Nanobody substitutions against a RelE/StbE family toxin

The nanobody covers a surface of the target made of an exposed strand and the helices beside it, where nonpolar side chains lie among lysines and arginines. The target is a RelE/StbE family mRNA interferase toxin, from a type II toxin-antitoxin system of Candidatus Beckwithbacteria.

Target sequence: MTGKTVKIEFSSAFSRHLKKLNPQIRKKLPALMVIFSGDPFHRRLKTHKLTGKLKDKYTFSLAPNLRIVFTFIDNNQTALFIDIGAHNQVYR

Starting nanobody (VHH): DVQLVESGGGLVQPGGSLRLSCAASGFTFSDYTVGWFRQAPGKEREFIGSIDSKHGIEFYAVSEKGRFTISRDNSKNTLYLQMNSLRPEDTAVYYCAASSDMLILVDPDYWGQGTLVTVSS

This is the structural model for those sequences.
């Protein structure tokens, strides 16, 4: 991304789960969002593409057992954050 | 004293456009994430979108994508909301908000008083 950041959209599910997160974990998200907006595949995010039913989606790490599921829209100019939760919750 | 004062609301026809402004004072505007919320009659206040203090990262609620654009001018301590292709369901009181936290949708530090937008024939 040559000088342009990726825009971020939040689904309603993501927003509800974000409001329920432990505040100390939630405080980590801003720094990760700065990194994400510059490079969604930055090594610190541990971003990877999902397979199977979720093959058009990606996750990145917020905390050791907590991930964010997202997809790209608008020719990869925007990332839609679909959900957030523990490992077994986000793969349901 | 912290103040956020919205302006630019009014009556607009469906399909029309409107630009809202929010003038900020009483805090270091460039250090705050700023954003827009709205509350339609009988509904809870909902997040529209925001732009953070240092990096220009734009966050939008998915329902508003493509029609609304948020911008800020730190030299004027002003936040803007450009609304296009307005629909009757966009009728609401629109609120400006500010937060020292990038995640303004969780709990803003400051709120404006609101400006009414009515979309009607």
């Amino acid at each position: 991304m040559t000088g342009k950041t990726v825009k971020i959209e939040f689904s309603s599910a993501f927003s509800r789960h974000l409001k329920k997160l432990n505040p100390q974990i939630r405080k980590k998200l801003p720094a990760l969002m700065v990194i994400f907006s510059g490079d969604p595949f930055h090594r610190r995010l541990k971003t990877h593409k999902l397979t199977g039913k979720l093959k058009d989606k990606y996750t990145f790490s917020l905390a050791p057992n907590l991930r964010i599921v997202f997809t790209f829209i608008d020719n990869n100019q925007t990332a839609l954050f679909i959900d957030i939760g523990a490992h077994n919750q986000v793969y349901r | 004293d912290v103040q956020l004062v919205e302006s630019g609301g009014g009556l607009v026809q469906p399909g029309g456009s409107l630009r809202l402004s929010c003038a900020a004072s009483g805090f270091t505007f460039s250090d705050y994430t700023v954003g827009w919320f709205r509350q339609a009659p009988g509904k809870e206040r909902e997040f529209i979108g925001s732009i953070d203090s240092k990096h220009g990262i734009e966050f939008y609620a998915v329902s508003e994508k493509g029609r609304f654009t948020i911008s800020r001018d730190n030299s004027k301590n002003t936040l803007y909301l450009q609304m296009n292709s307005l629909r009757p369901e966009d009728t609401a009181v629109y609120y400006c908000a500010a937060s020292s936290d990038m995640l303004i949708l969780v709990d803003p530090d400051y709120w404006g008083q609101g400006t009414l937008v009515t979309v009607s024939s």

All structures and binding outcomes here come from a structure prediction model, and none from an assay. Residues are numbered sequentially along each chain, not by an antibody scheme. Every substitution is in the nanobody, and each step starts from the best design so far.

The first step puts arginine in place of Lys54 in CDR2 and aspartate in place of Leu105 in CDR3. Lys54 has no steady contact with the target, while Leu105 rests against target Phe10, Ser15, Leu18 and Lys19. Computed binding goes down sharply, and the pair is dropped. The model cannot place this variant with confidence. A charge in the leucine's largely nonpolar site is the likelier cause, though neither substitution is tested alone.

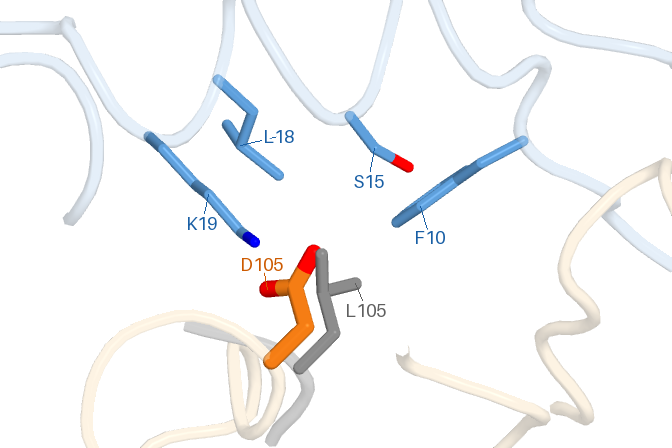
Aspartate (orange) in place of Leu105 (gray), with target Phe10, Ser15, Leu18 and Lys19 in blue. Throughout, dashed lines are the polar contacts of just the one model drawn; the text goes by what most predictions agree on, which may be fewer bonds.

Next comes valine in place of Leu105, at the same site around target Phe10. Predicted binding is about the same, and leucine stays. The shorter valine reaches only target Phe10, which suggests that a nonpolar contact there supplies much of what this position contributes.

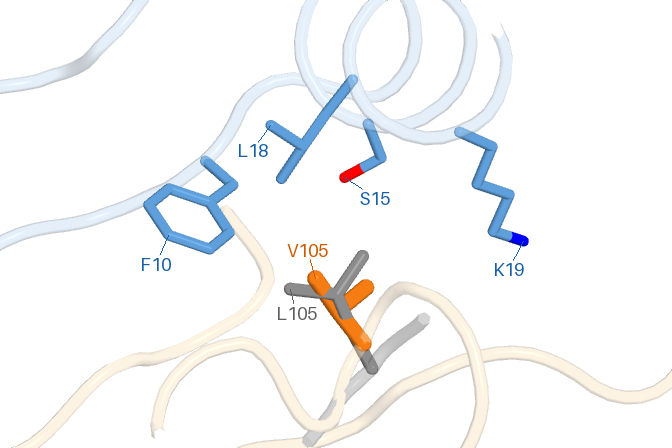
Valine in place of Leu105, beside target Phe10, Ser15, Leu18 and Lys19.

Step three combines histidine in place of Phe59 in CDR2 with tyrosine in place of Leu103 in CDR3. Phe59 touches target Ile8, Phe10 and Met33, and Leu103 sits among target Leu18, Arg26, Leu29, Pro30 and Met33. The variant is predicted to bind far worse and is set aside. No reliable pose emerges. Both substitutions bring polar groups to mostly nonpolar surfaces, and tyrosine adds bulk, so either could be responsible.

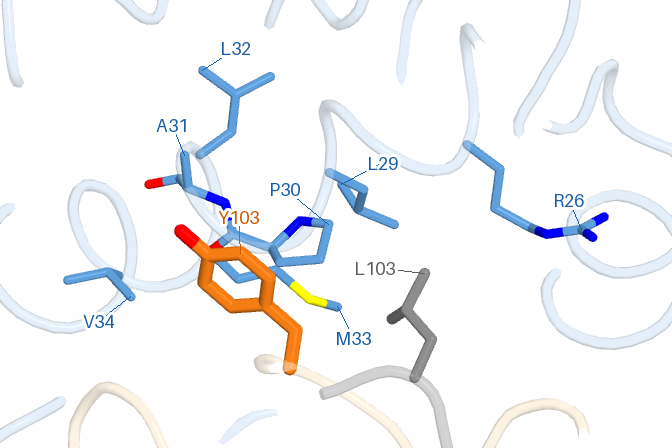
Tyrosine in place of Leu103, near target residues including Arg26, Leu29, Pro30 and Met33.

Step four has methionine in place of Phe59 and valine in place of Pro108. The phenylalanine lies against target Ile8, Phe10 and Met33, whereas the CDR3 proline makes no lasting contact. Together they are predicted to strengthen binding, and both are carried forward. Met59 keeps target Phe10 and Met33 but loses Ile8, and Val108 stays off the target. A more adaptable side chain at 59 or a freer CDR3 backbone might help, but the contacts do not explain the gain.

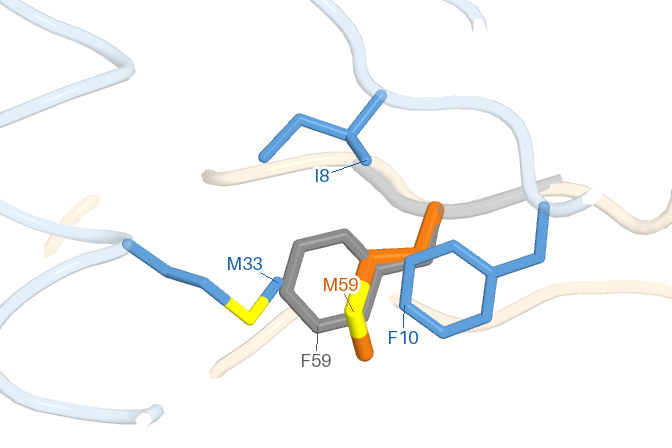
Methionine in place of Phe59, with target Ile8, Phe10 and Met33.

Step five puts phenylalanine back in place of Met59, which touches target Phe10 and Met33, and aspartate in place of Leu105, now against target Phe10, Leu18 and Lys19. By the model, this design is much less likely to bind, and it is not kept. Its position on the target is uncertain. Since the starting design accommodates Phe59, suspicion again falls on Asp105.

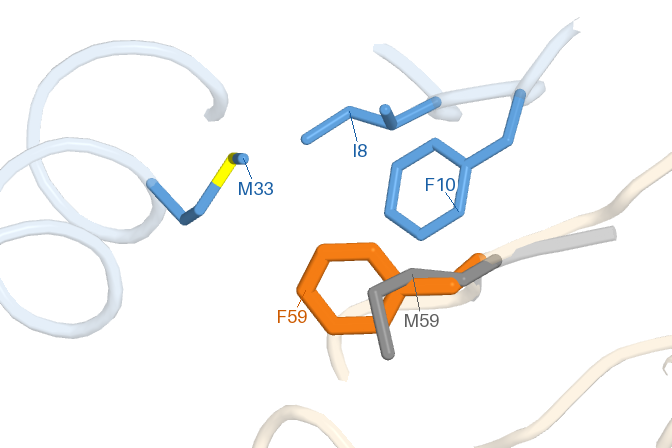
Phenylalanine in place of Met59, with target Ile8, Phe10 and Met33.

Step six tries alanine in place of Thr28, a CDR1 residue outside the interface. Computed binding hardly moves, so threonine remains. Ala28 makes no contact either, and a new one between nanobody Val62 and target Ser11 brings no evident benefit.

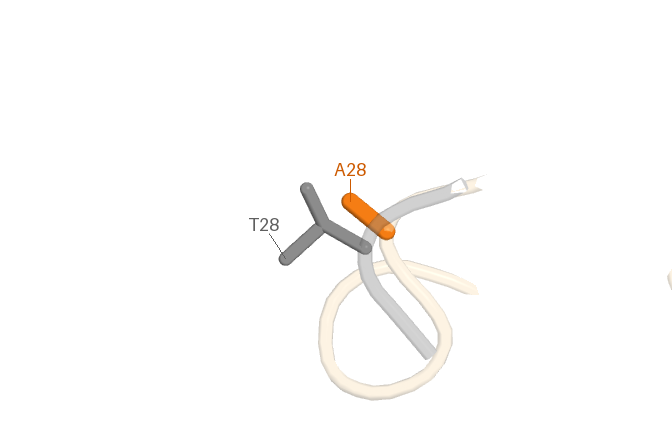
Alanine in place of Thr28, with no target residue close enough to draw.

Step seven changes CDR3 neighbors, with phenylalanine in place of Leu105 and leucine in place of Val106. Leu105 touches target Phe10, Leu18 and Lys19, and Val106 touches target Leu18 and Arg26. The variant is predicted to bind about as well as the best design so far, and is not adopted. Phe105 meets target Phe10 and Leu18, Leu106 meets target Lys19, and nanobody Val62 gains packing against target Phe10 and Ser11. Nanobody Leu103, however, loses target Leu18 and Arg26, so the larger side chains seem to redistribute the packing without improving it.

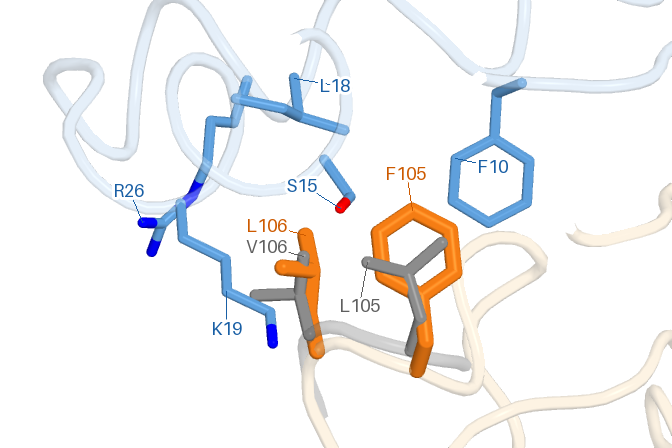
Phenylalanine in place of Leu105 and leucine in place of Val106, with target Phe10, Ser15, Leu18, Lys19 and Arg26.

Step eight places glycine in place of Ser53, a CDR2 residue with no steady partner on the target. Computed binding goes up, and Gly53 joins the best design so far. The glycine adds no contact, and nanobody Leu105 loses target Lys19, so the contacts leave the gain unexplained. Glycine permits backbone angles that serine disfavors, which may help CDR2 settle.

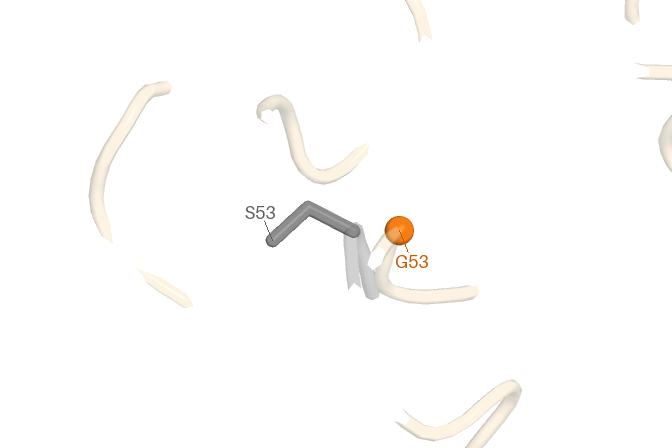
Glycine in place of Ser53, with no target residue near enough to show.

Step nine tests alanine in place of Glu58. This CDR2 glutamate lies against target Lys7 and forms a salt bridge with it, while its backbone hydrogen-bonds to that of target Ile8. The substitution is predicted to weaken binding, and glutamate stays. Ala58 keeps the backbone bond but loses target Lys7, while nanobody Leu105 regains target Lys19. The cost probably comes from losing the charge pair and its packing.

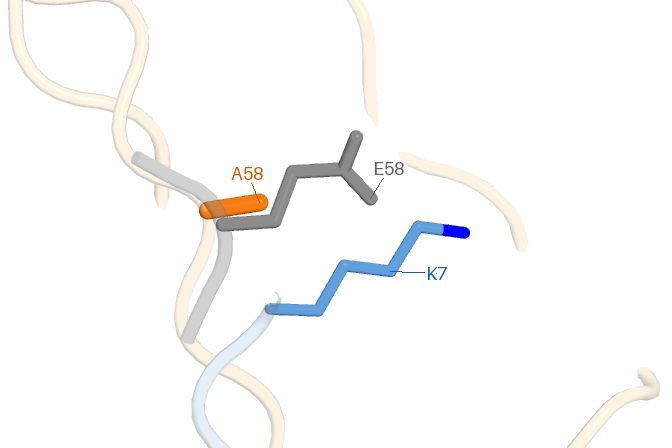
Alanine in place of Glu58, beside target Lys7.

Step ten pairs glutamate in place of Ile57 with methionine in place of Leu105. Ile57, in CDR2, leans on Val34 and Ser37 of a target helix, and Leu105 now touches target Phe10, Ser15 and Leu18. Predicted binding falls steeply, and neither is retained. The model finds no convincing arrangement for the complex. Other nonpolar residues are tolerated at 105, so a charge next to target Val34 is the stronger suspect, although methionine is not cleared.

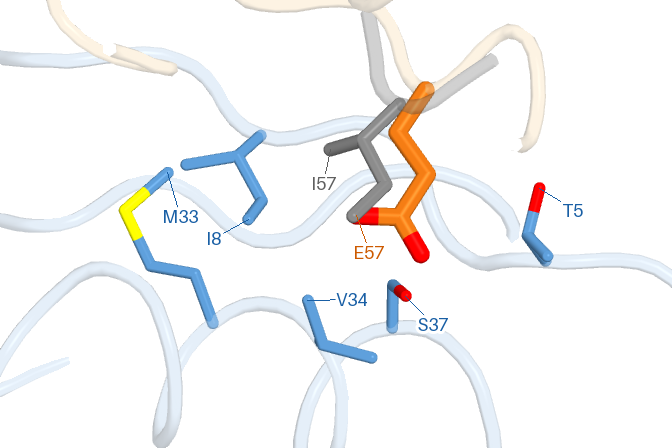
Glutamate in place of Ile57, near target Thr5, Ile8, Met33, Val34 and Ser37.

Step eleven brings threonine in place of Leu103, which contacts target Leu18, Arg26, Leu29 and Pro30, and isoleucine in place of Leu105, which contacts target Phe10, Ser15 and Leu18. The pair is predicted to diminish binding greatly, so both leucines stay. Thr103 holds only target Leu29 and Pro30, and Ile105 only target Phe10, though nanobody Val106 picks up target Lys19. Valine at 105 shows a similar retreat at no clear cost, which points to the smaller, more polar Thr103 as the likely problem.

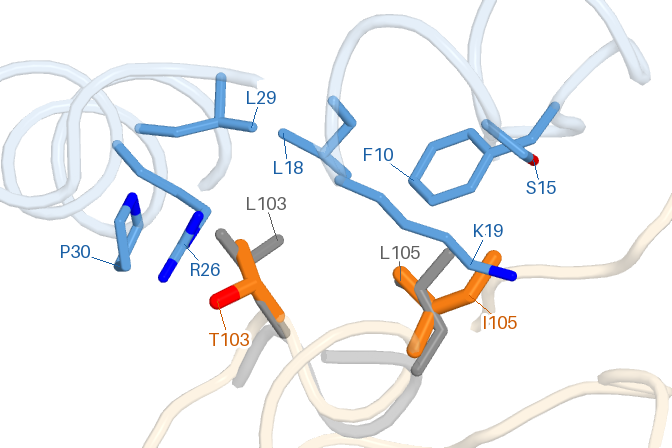
Threonine in place of Leu103 and isoleucine in place of Leu105, with target residues including Phe10, Leu18, Arg26, Leu29 and Pro30.

Step twelve has tyrosine in place of Ile57, the residue against target Val34 and Ser37. The model rates this design far less likely to bind, and isoleucine is kept. There is no trustworthy pose to inspect, but the helix face plausibly suits a compact nonpolar side chain better than a long ring with a polar tip.

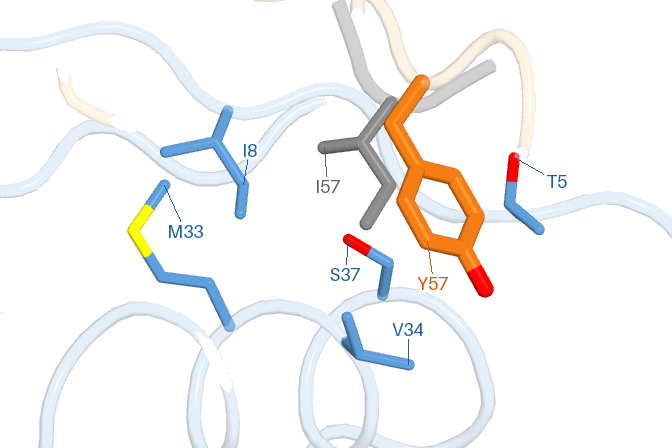
Tyrosine in place of Ile57, near target Thr5, Ile8, Met33, Val34 and Ser37.

Step thirteen tries glutamate in place of Ile104, which lies between the CDR3 leucines and has no steady target contact. Computed binding drops a long way, and the substitution is discarded. The variant cannot be placed reliably, and lost contacts offer no explanation. Isoleucine may support the loop's shape, or a charge may be costly so near the nonpolar interface.

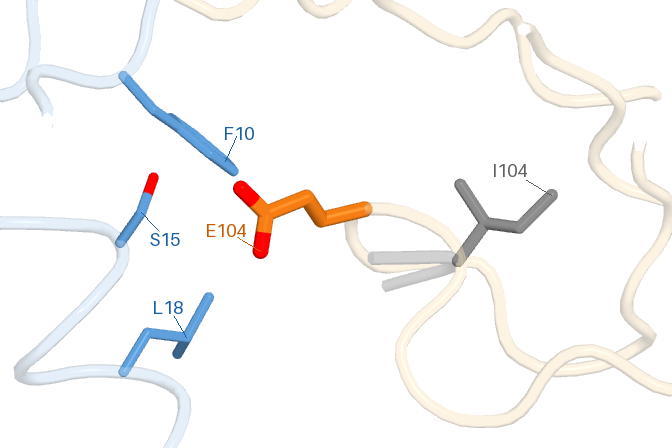
Glutamate in place of Ile104, with target Phe10, Ser15 and Leu18.

Step fourteen puts tyrosine in place of Gly56 and threonine in place of Met59, both in CDR2. The glycine has no regular contact, and the methionine touches target Phe10 and Met33. This combination is predicted to boost binding and becomes the best design so far. Tyr56 does not engage the target, Thr59 touches only target Phe10, and nanobody Leu105 loses target Leu18, so added contact cannot account for it. Threonine favors strand conformations and may steady the stretch that pairs with the target's strand, but its effect cannot be separated from the tyrosine's.

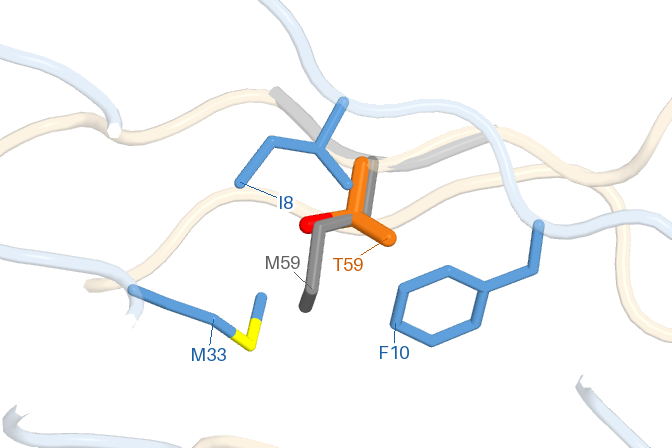
Threonine in place of Met59, with target Ile8, Phe10 and Met33.

Step fifteen tests valine in place of Ile51, a CDR2 residue without a lasting target contact. Predicted binding is essentially unchanged, and isoleucine remains. Valine makes no steady contact either, and trimming one carbon here appears to matter little.

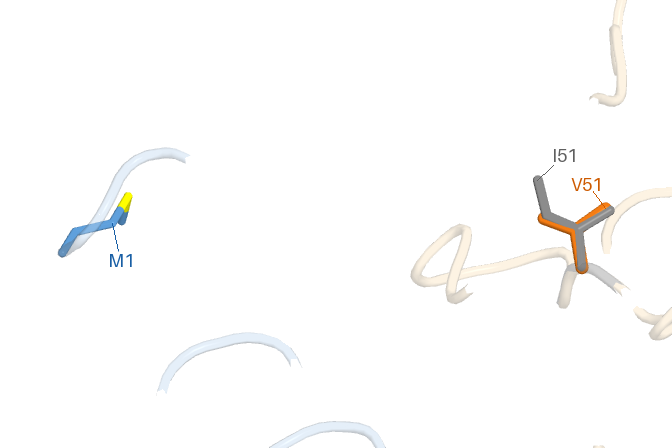
Valine in place of Ile51, with target Met1.

Step sixteen combines tyrosine in place of Leu103 with aspartate in place of Val106. Leu103 sits against target Leu18, Arg26, Leu29 and Pro30, and Val106 against target Leu18, Lys19 and Arg26. The design is predicted to bind much worse and is dropped. The model settles on no dependable pose. Tyrosine may crowd the helices, as it may in step three, and aspartate may suit target Leu18 poorly despite the positive charges nearby.

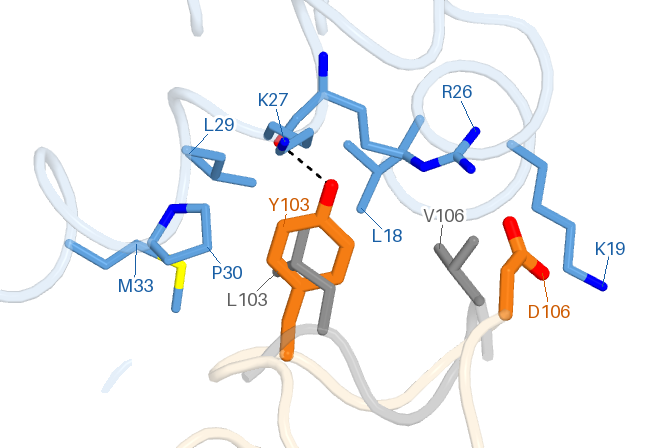
Tyrosine in place of Leu103 and aspartate in place of Val106, with target residues including Leu18, Lys19, Arg26, Leu29 and Pro30.

Step seventeen puts lysine in place of Leu105, which at this point touches target Phe10 and Ser15. Computed binding goes down heavily, and leucine stays. The complex is no longer modelled with confidence. Taken with the aspartate variants, this suggests that the site beside target Phe10 disfavors charge of either sign.

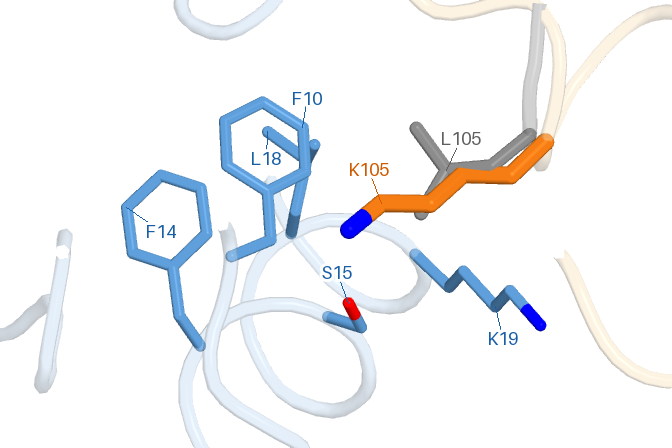
Lysine in place of Leu105, near target Phe10, Phe14, Ser15, Leu18 and Lys19.

The best design overall comes from step fourteen and is predicted to bind far better than the start, with a confidently modelled interface. It carries glycine in place of Ser53, tyrosine in place of Gly56, threonine in place of Phe59 and valine in place of Pro108.

Final nanobody: DVQLVESGGGLVQPGGSLRLSCAASGFTFSDYTVGWFRQAPGKEREFIGSIDGKHYIETYAVSEKGRFTISRDNSKNTLYLQMNSLRPEDTAVYYCAASSDMLILVDVDYWGQGTLVTVSS

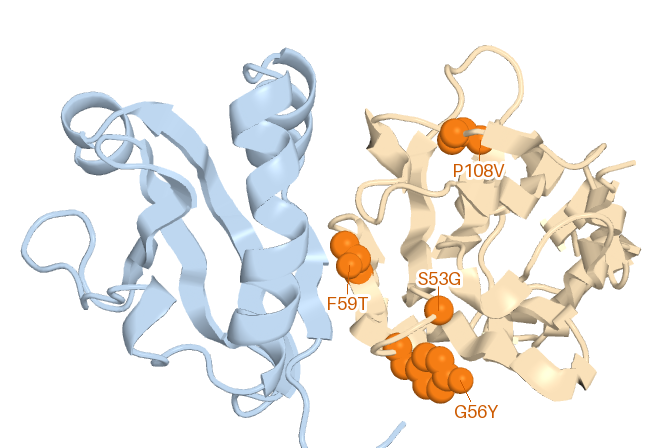
The whole final complex, with the target pale blue, the nanobody pale orange and the side chains that differ from the start as orange spheres.

The predictions favor a binder that pairs with the target's exposed strand and lays nonpolar side chains against its helices. Along the strand, nanobody Glu58 and the framework residues Tyr60 and Val62 make backbone hydrogen bonds to target Ile8 and Phe10. Glutamate is preferred over alanine at 58, opposite target Lys7, and nanobody Lys65 forms another salt bridge, untested here, with target Asp74. Position 59 does not need a large ring, since the best design has threonine there. Its other retained substitutions make no steady contact, so residues that may shape the loops deserve attention too.

On the helices, the predictions favor isoleucine at nanobody position 57, against target Val34 and Ser37, and leucine at 103, among target Leu18, Arg26, Leu29 and Pro30. Nanobody His55, Met102 and Val106 complete this packing. Position 105 allows some variation in size, provided a nonpolar side chain meets target Phe10. The substitutions to avoid, by the model, are glutamate at 104, a charge at 105 and tyrosine at 57. Glutamate at 57, histidine at 59, tyrosine or threonine at 103 and aspartate at 106 also look unfavorable, though the evidence for them comes only from paired substitutions.